The surface covered by this antibody was a patchwork of helix, strand and loop, with acidic side chains lying beside hydrophobic ones. It belonged to a LytR C-terminal domain-containing protein from Pseudonocardiaceae, and the sequence used may represent just one domain. All structures and binding effects here were computed, and would take experiments to confirm.

Target sequence: MPLRVYNNSTITGLAARGAADFEAAGWTVTDTGGYNGRIPVSTVYYREGTAEKDAADFLADAFGLRAQPRFDGIEDSSPGVIVILTKDYQGA

Starting antibody Fv: VH: EVQLVESGGGLVQPGGSLRLSCAASGFTSSVGIMHWVRQAPGKGLEWVASILPIIGRTSYADSVKGRFTISADTSKNTAYLQMNSLRAEDTAVYYCARRRSSGSDSGQYTLFYWGQGTLVTVSS VL: DIQMTQSPSSLSASVGDRVTITCRASQSIDSFLAWYQQKPGKAPKLLIYSASTLQSGVPSRFSGSRSGTDFTLTISSLQPEDFATYYCQQTLILPITFGQGTKVEIK

Numbering runs sequentially along each chain rather than by an antibody scheme. Antibody residues are marked heavy or light, and unmarked residues are the target's.

In the starting model, heavy L52, I54 and I55 of CDR-H2 covered a hydrophobic patch formed by F58, A62 and F63. Heavy R99 of CDR-H3 made a salt bridge with D61 and hydrogen bonds to the backbone of A60 and L65. Light F32 rested on P40 and V41, and light I93 on D88.

The first mutant changed Q to P at position 108 in CDR-H3 of the heavy chain, and was predicted to bind the target better than the starting design. Glutamine had leaned on L65, whereas proline met V41, and heavy S104 gained a backbone hydrogen bond to Q68. Proline restricts the backbone, so it may have steadied the loop. The mutation was carried forward.

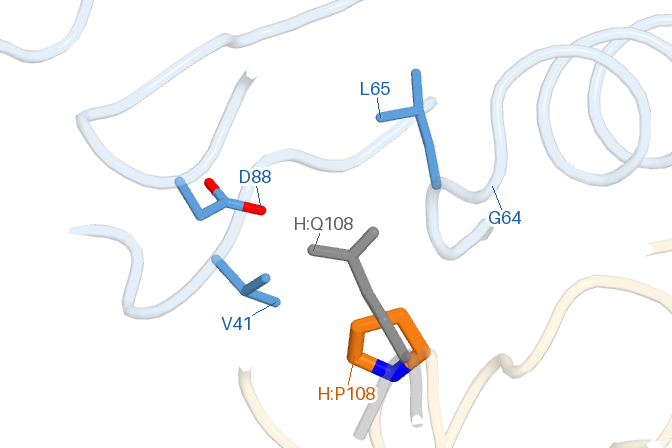
Heavy Q to P at position 108 near target V41, G64, L65 and D88, with the old side chain gray, the new one orange and target residues blue. Dashes in these pictures mark polar contacts in a single prediction; the discussion ignores those that don't recur across predictions.

Changing R to T at position 99 of the heavy chain had an unfavorable predicted effect on binding. Arginine's salt bridge to D61 and hydrogen bonds to the A60 and L65 backbone disappeared, and the antibody shifted on the target. Threonine made no lasting contact, probably being too short to reach, so arginine stayed.

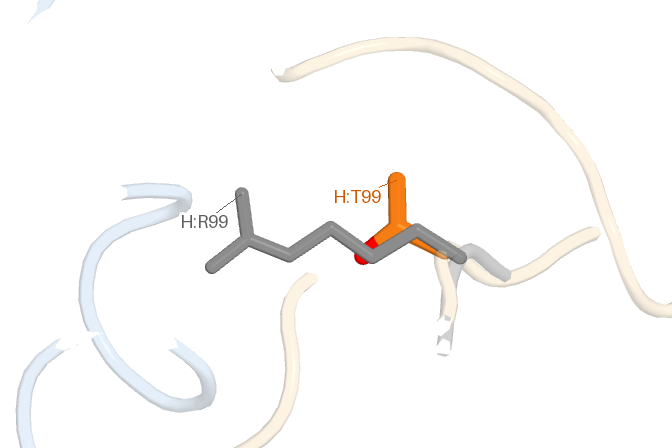
Heavy R to T at position 99, with the old binder overlaid on the new pose and no target residue near enough to draw.

For L to S at position 92, in CDR-L3 of the light chain, the takeaway was that predicted binding improved. Leucine had pressed against V41, while serine only grazed V41 and D88. Across the interface, heavy S29 and V31 replaced heavy S30 against F58, and heavy I33 gained a backbone-to-backbone hydrogen bond with D61. The smaller side chain may have let the antibody settle differently. This became the best design so far.

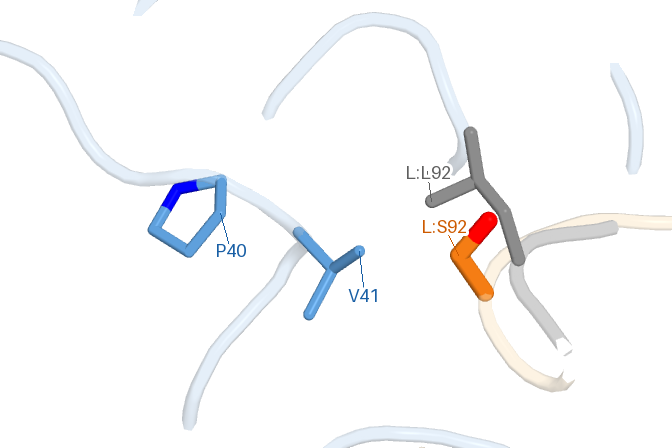
Light L to S at position 92, beside target P40 and V41.

The mutant with F to Y at position 32, in CDR-L1 of the light chain, was predicted to be a far worse binder than the best design so far. Both rings lay against P40, V41 and R66, and tyrosine even added a hydrogen bond to R66. The contacts did not explain the loss, and phenylalanine was retained.

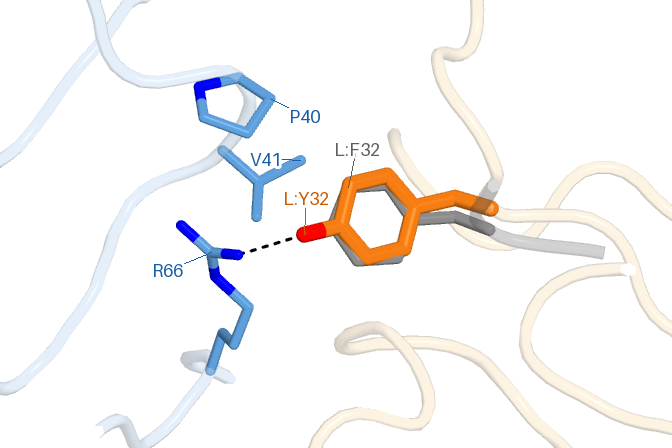
Light F to Y at position 32, with target P40, V41 and R66.

Replacing P with V at position 108 of the heavy chain was computed to be unfavorable for binding. Proline by now sat against G64 and L65, and valine kept both while adding R66. However, heavy I33 lost its bond to D61, and heavy S29 and I54 lost packing. With proline preferred over both glutamine and valine, loop shape seemed the likelier explanation than local contact. Proline stayed.

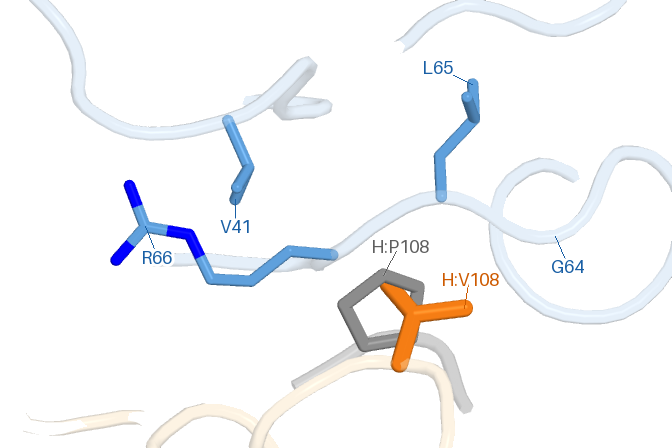
Heavy P to V at position 108, among target V41, G64, L65 and R66.

With R to H at position 98, in CDR-H3 of the heavy chain, predicted binding deteriorated sharply. In the best design so far, this arginine supplied the salt bridge to D61. Histidine, shorter and mostly uncharged at neutral pH, made no steady contact, and heavy S29 and V31 also left F58. The mutation was dropped.

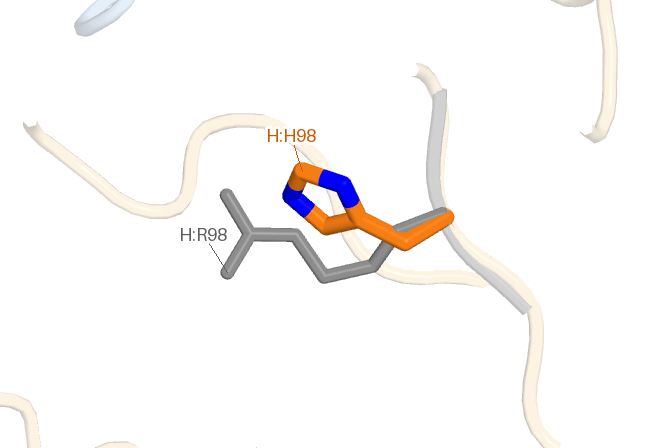
Heavy R to H at position 98, with the old binder superimposed on the new pose and no target residue within drawing range.

The mutant carrying D to M at position 105, in the same heavy-chain loop, was expected to bind worse than the best design so far. Both side chains merely brushed Q68, and heavy R99 lost its packing against A60. Methionine found no hydrophobic partner, but the contacts offered little further explanation. It was not kept.

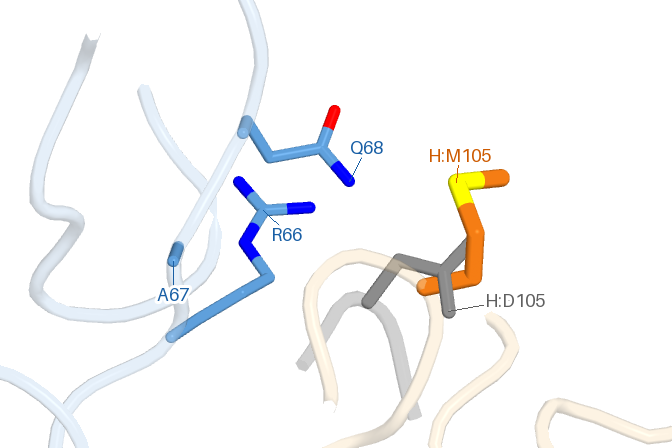
Heavy D to M at position 105, near target R66, A67 and Q68.

The next mutant combined I to T at position 55, G to L at position 103 and S to D at position 104 in the heavy chain with S to E at position 92 in the light chain. The predicted effect was strongly unfavorable. Heavy T55 kept F63 but lost D21, heavy L103 made only glancing contact, and heavy D104 lacked serine's backbone hydrogen bond to A67. Light E92 put a charge against hydrophobic V41. Any of these could have contributed, and all were discarded.

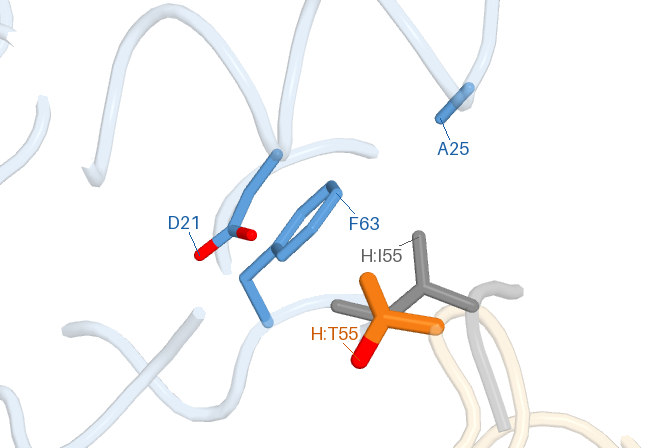
Heavy I to T at position 55, with target D21, A25 and F63.

For I to Y at position 55 of the heavy chain alone, the takeaway was a steep decline in predicted binding. Isoleucine had spanned D21 and F63, while tyrosine touched only F63, and neighboring heavy I54 came away from A25. The large ring probably fitted poorly between these helical residues, so isoleucine remained.

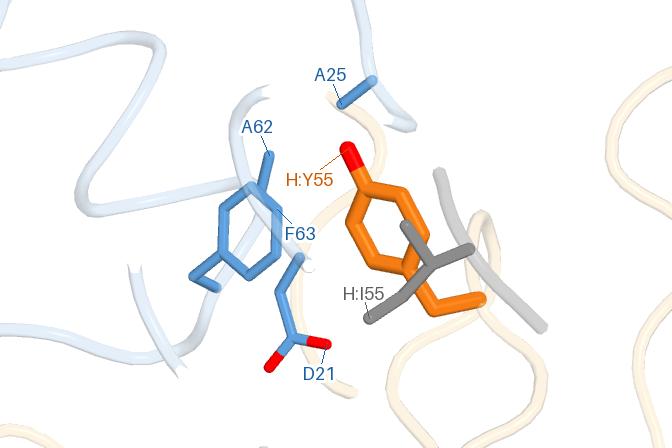
Heavy I to Y at position 55, beside target D21, A25, A62 and F63.

Another mutant changed G to F at position 32, S to I at position 101, S to A at position 102 and G to R at position 103, all in the heavy chain. It was predicted to be a worse binder than the best design so far. Heavy F32 gained packing on F58, D61 and A62, but heavy I101 loosened serine's contact with D61, heavy A102 only skimmed the surface, and heavy R103 found no partner. Heavy R98 also lost its salt bridge, which may have outweighed the new packing. No single mutation could be blamed, and none was kept.

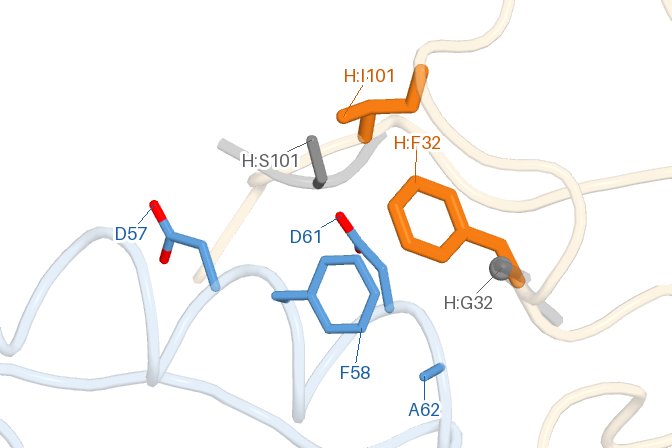
Heavy G to F at position 32 and S to I at position 101, with target D57, F58, D61 and A62.

Changing G to D at position 103 of the heavy chain was modelled as highly unfavorable for binding. Glycine had lightly touched K53 and D57, whereas aspartate grazed R66 and A67, and heavy I33 lost its bond to D61. Every mutant with a side chain here, whether hydrophobic, positive or negative, fared worse, hinting that the loop needed glycine's flexibility, although only this one tested the position alone. Glycine stayed.

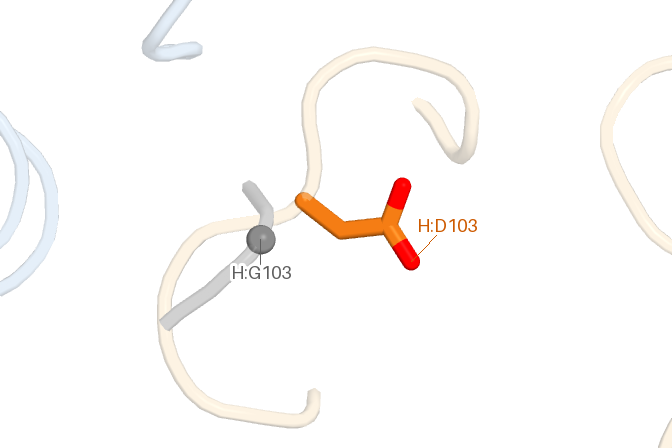
Heavy G to D at position 103, with no target residue close enough to appear.

Next came I to K at position 54, I to V at position 55 and R to K at position 99 in the heavy chain, with D to G at position 30 in the light chain. Predicted binding deteriorated greatly. Heavy K54 kept A25 but lost A62 and F63, heavy V55 preserved isoleucine's partners, and light G30 lost P40. Heavy K99 touched G64 but lacked arginine's hydrogen bonds to the A60 and L65 backbone, suggesting that charge alone could not replace the guanidinium group. The individual effects could not be separated, and the set was discarded.

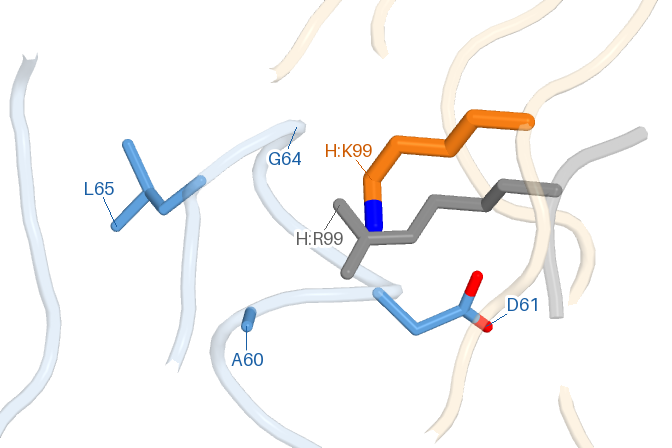
Heavy R to K at position 99, near target A60, D61, G64 and L65.

The mutant with R to G at position 98 of the heavy chain was predicted to bind far worse than the best design so far. As with histidine, the D61 salt bridge vanished, along with the heavy I33 bond and the packing of heavy S29 and V31 on F58. This arginine seemed to anchor the neighboring CDR-H1 as well, and it was retained.

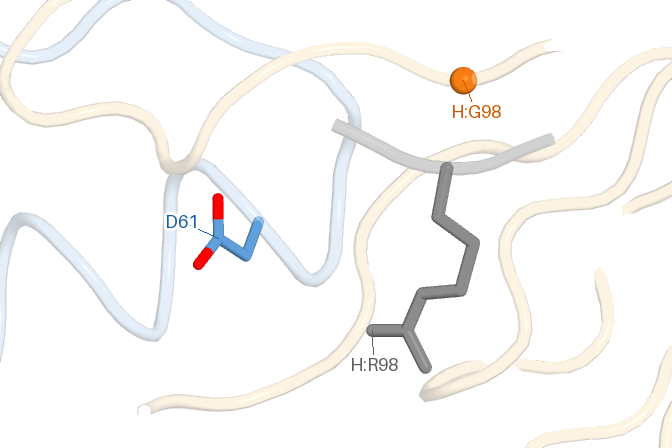
Heavy R to G at position 98, with target D61.

A further heavy-chain mutant combined L to I at position 52, R to G at position 57, D to S at position 105 and Y to F at position 109. Its predicted effect on binding was favorable. Heavy I52 kept F63 and added G91, heavy F109 settled onto G64, which tyrosine had only grazed, and heavy S105 still just brushed Q68. Heavy G57 gave up a salt bridge to D21 and contact with Q90, yet heavy I55 spread onto A24, A25 and A92. Closer hydrophobic packing may have repaid that loss, though no mutation could be credited alone. All were carried forward.

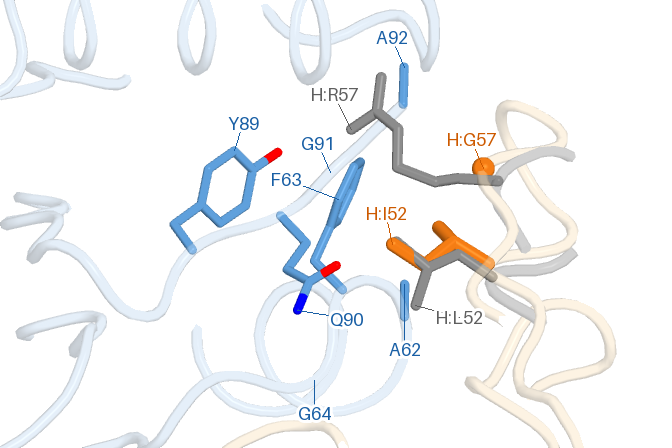
Heavy L to I at position 52 and R to G at position 57, with target A62, F63, G64 and Y89 through A92.

For S to L at position 92 of the light chain, a reversion, the takeaway was that predicted binding deteriorated. Leucine restored packing on V41, but light D30 lost P40. Serine had now been preferred to leucine in two backgrounds, suggesting that bulk here hindered the overall fit, and it stayed.

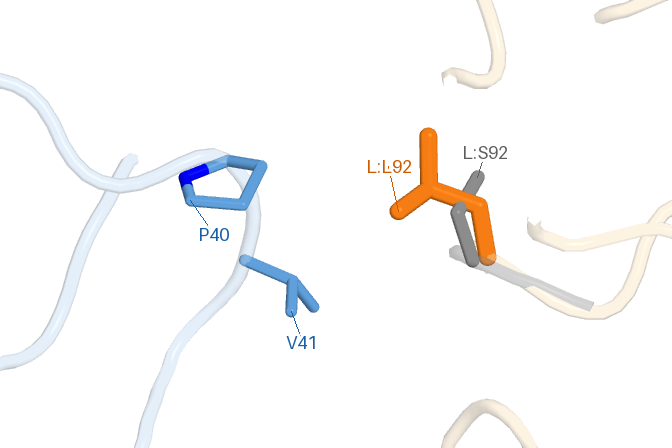
Light S to L at position 92, next to target P40 and V41.

The best design overall therefore carried heavy I52, G57, S105, P108 and F109, plus light S92. It was predicted to bind far better than the starting design, with a confidently modelled interface.

Final antibody Fv: VH: EVQLVESGGGLVQPGGSLRLSCAASGFTSSVGIMHWVRQAPGKGLEWVASIIPIIGGTSYADSVKGRFTISADTSKNTAYLQMNSLRAEDTAVYYCARRRSSGSSSGPFTLFYWGQGTLVTVSS VL: DIQMTQSPSSLSASVGDRVTITCRASQSIDSFLAWYQQKPGKAPKLLIYSASTLQSGVPSRFSGSRSGTDFTLTISSLQPEDFATYYCQQTSILPITFGQGTKVEIK

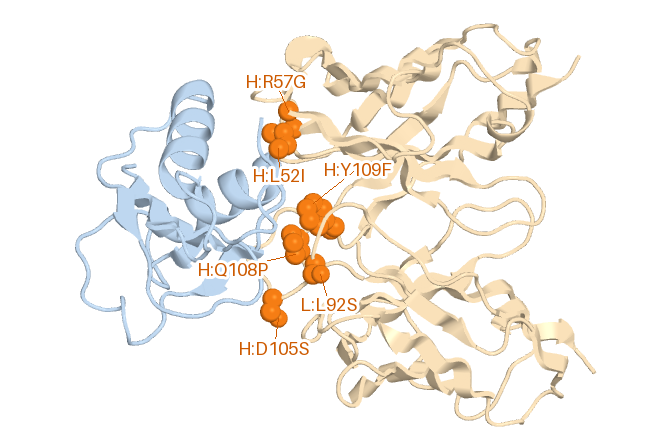
The whole final complex, with the target pale blue, the binder pale orange and side chains that differ from the start shown as orange spheres.

Taken together, the predictions favored a binder anchored around the target's D61, with arginine at heavy 98 for the salt bridge and arginine at heavy 99 to hydrogen bond to the A60 and L65 backbone. Branched hydrophobic side chains at heavy 52, 54 and 55 suited the patch around F63 and A25, while heavy S29 and V31 covered F58. Heavy P108 and F109 lay over L65 and G64, and phenylalanine at light 32 suited P40, V41 and R66. Small residues were preferred at heavy 103 and light 92. The predictions argued against replacing either anchoring arginine, putting tyrosine at heavy 55 or light 32, placing methionine at heavy 105, or adding a local contact at the cost of the network around D61.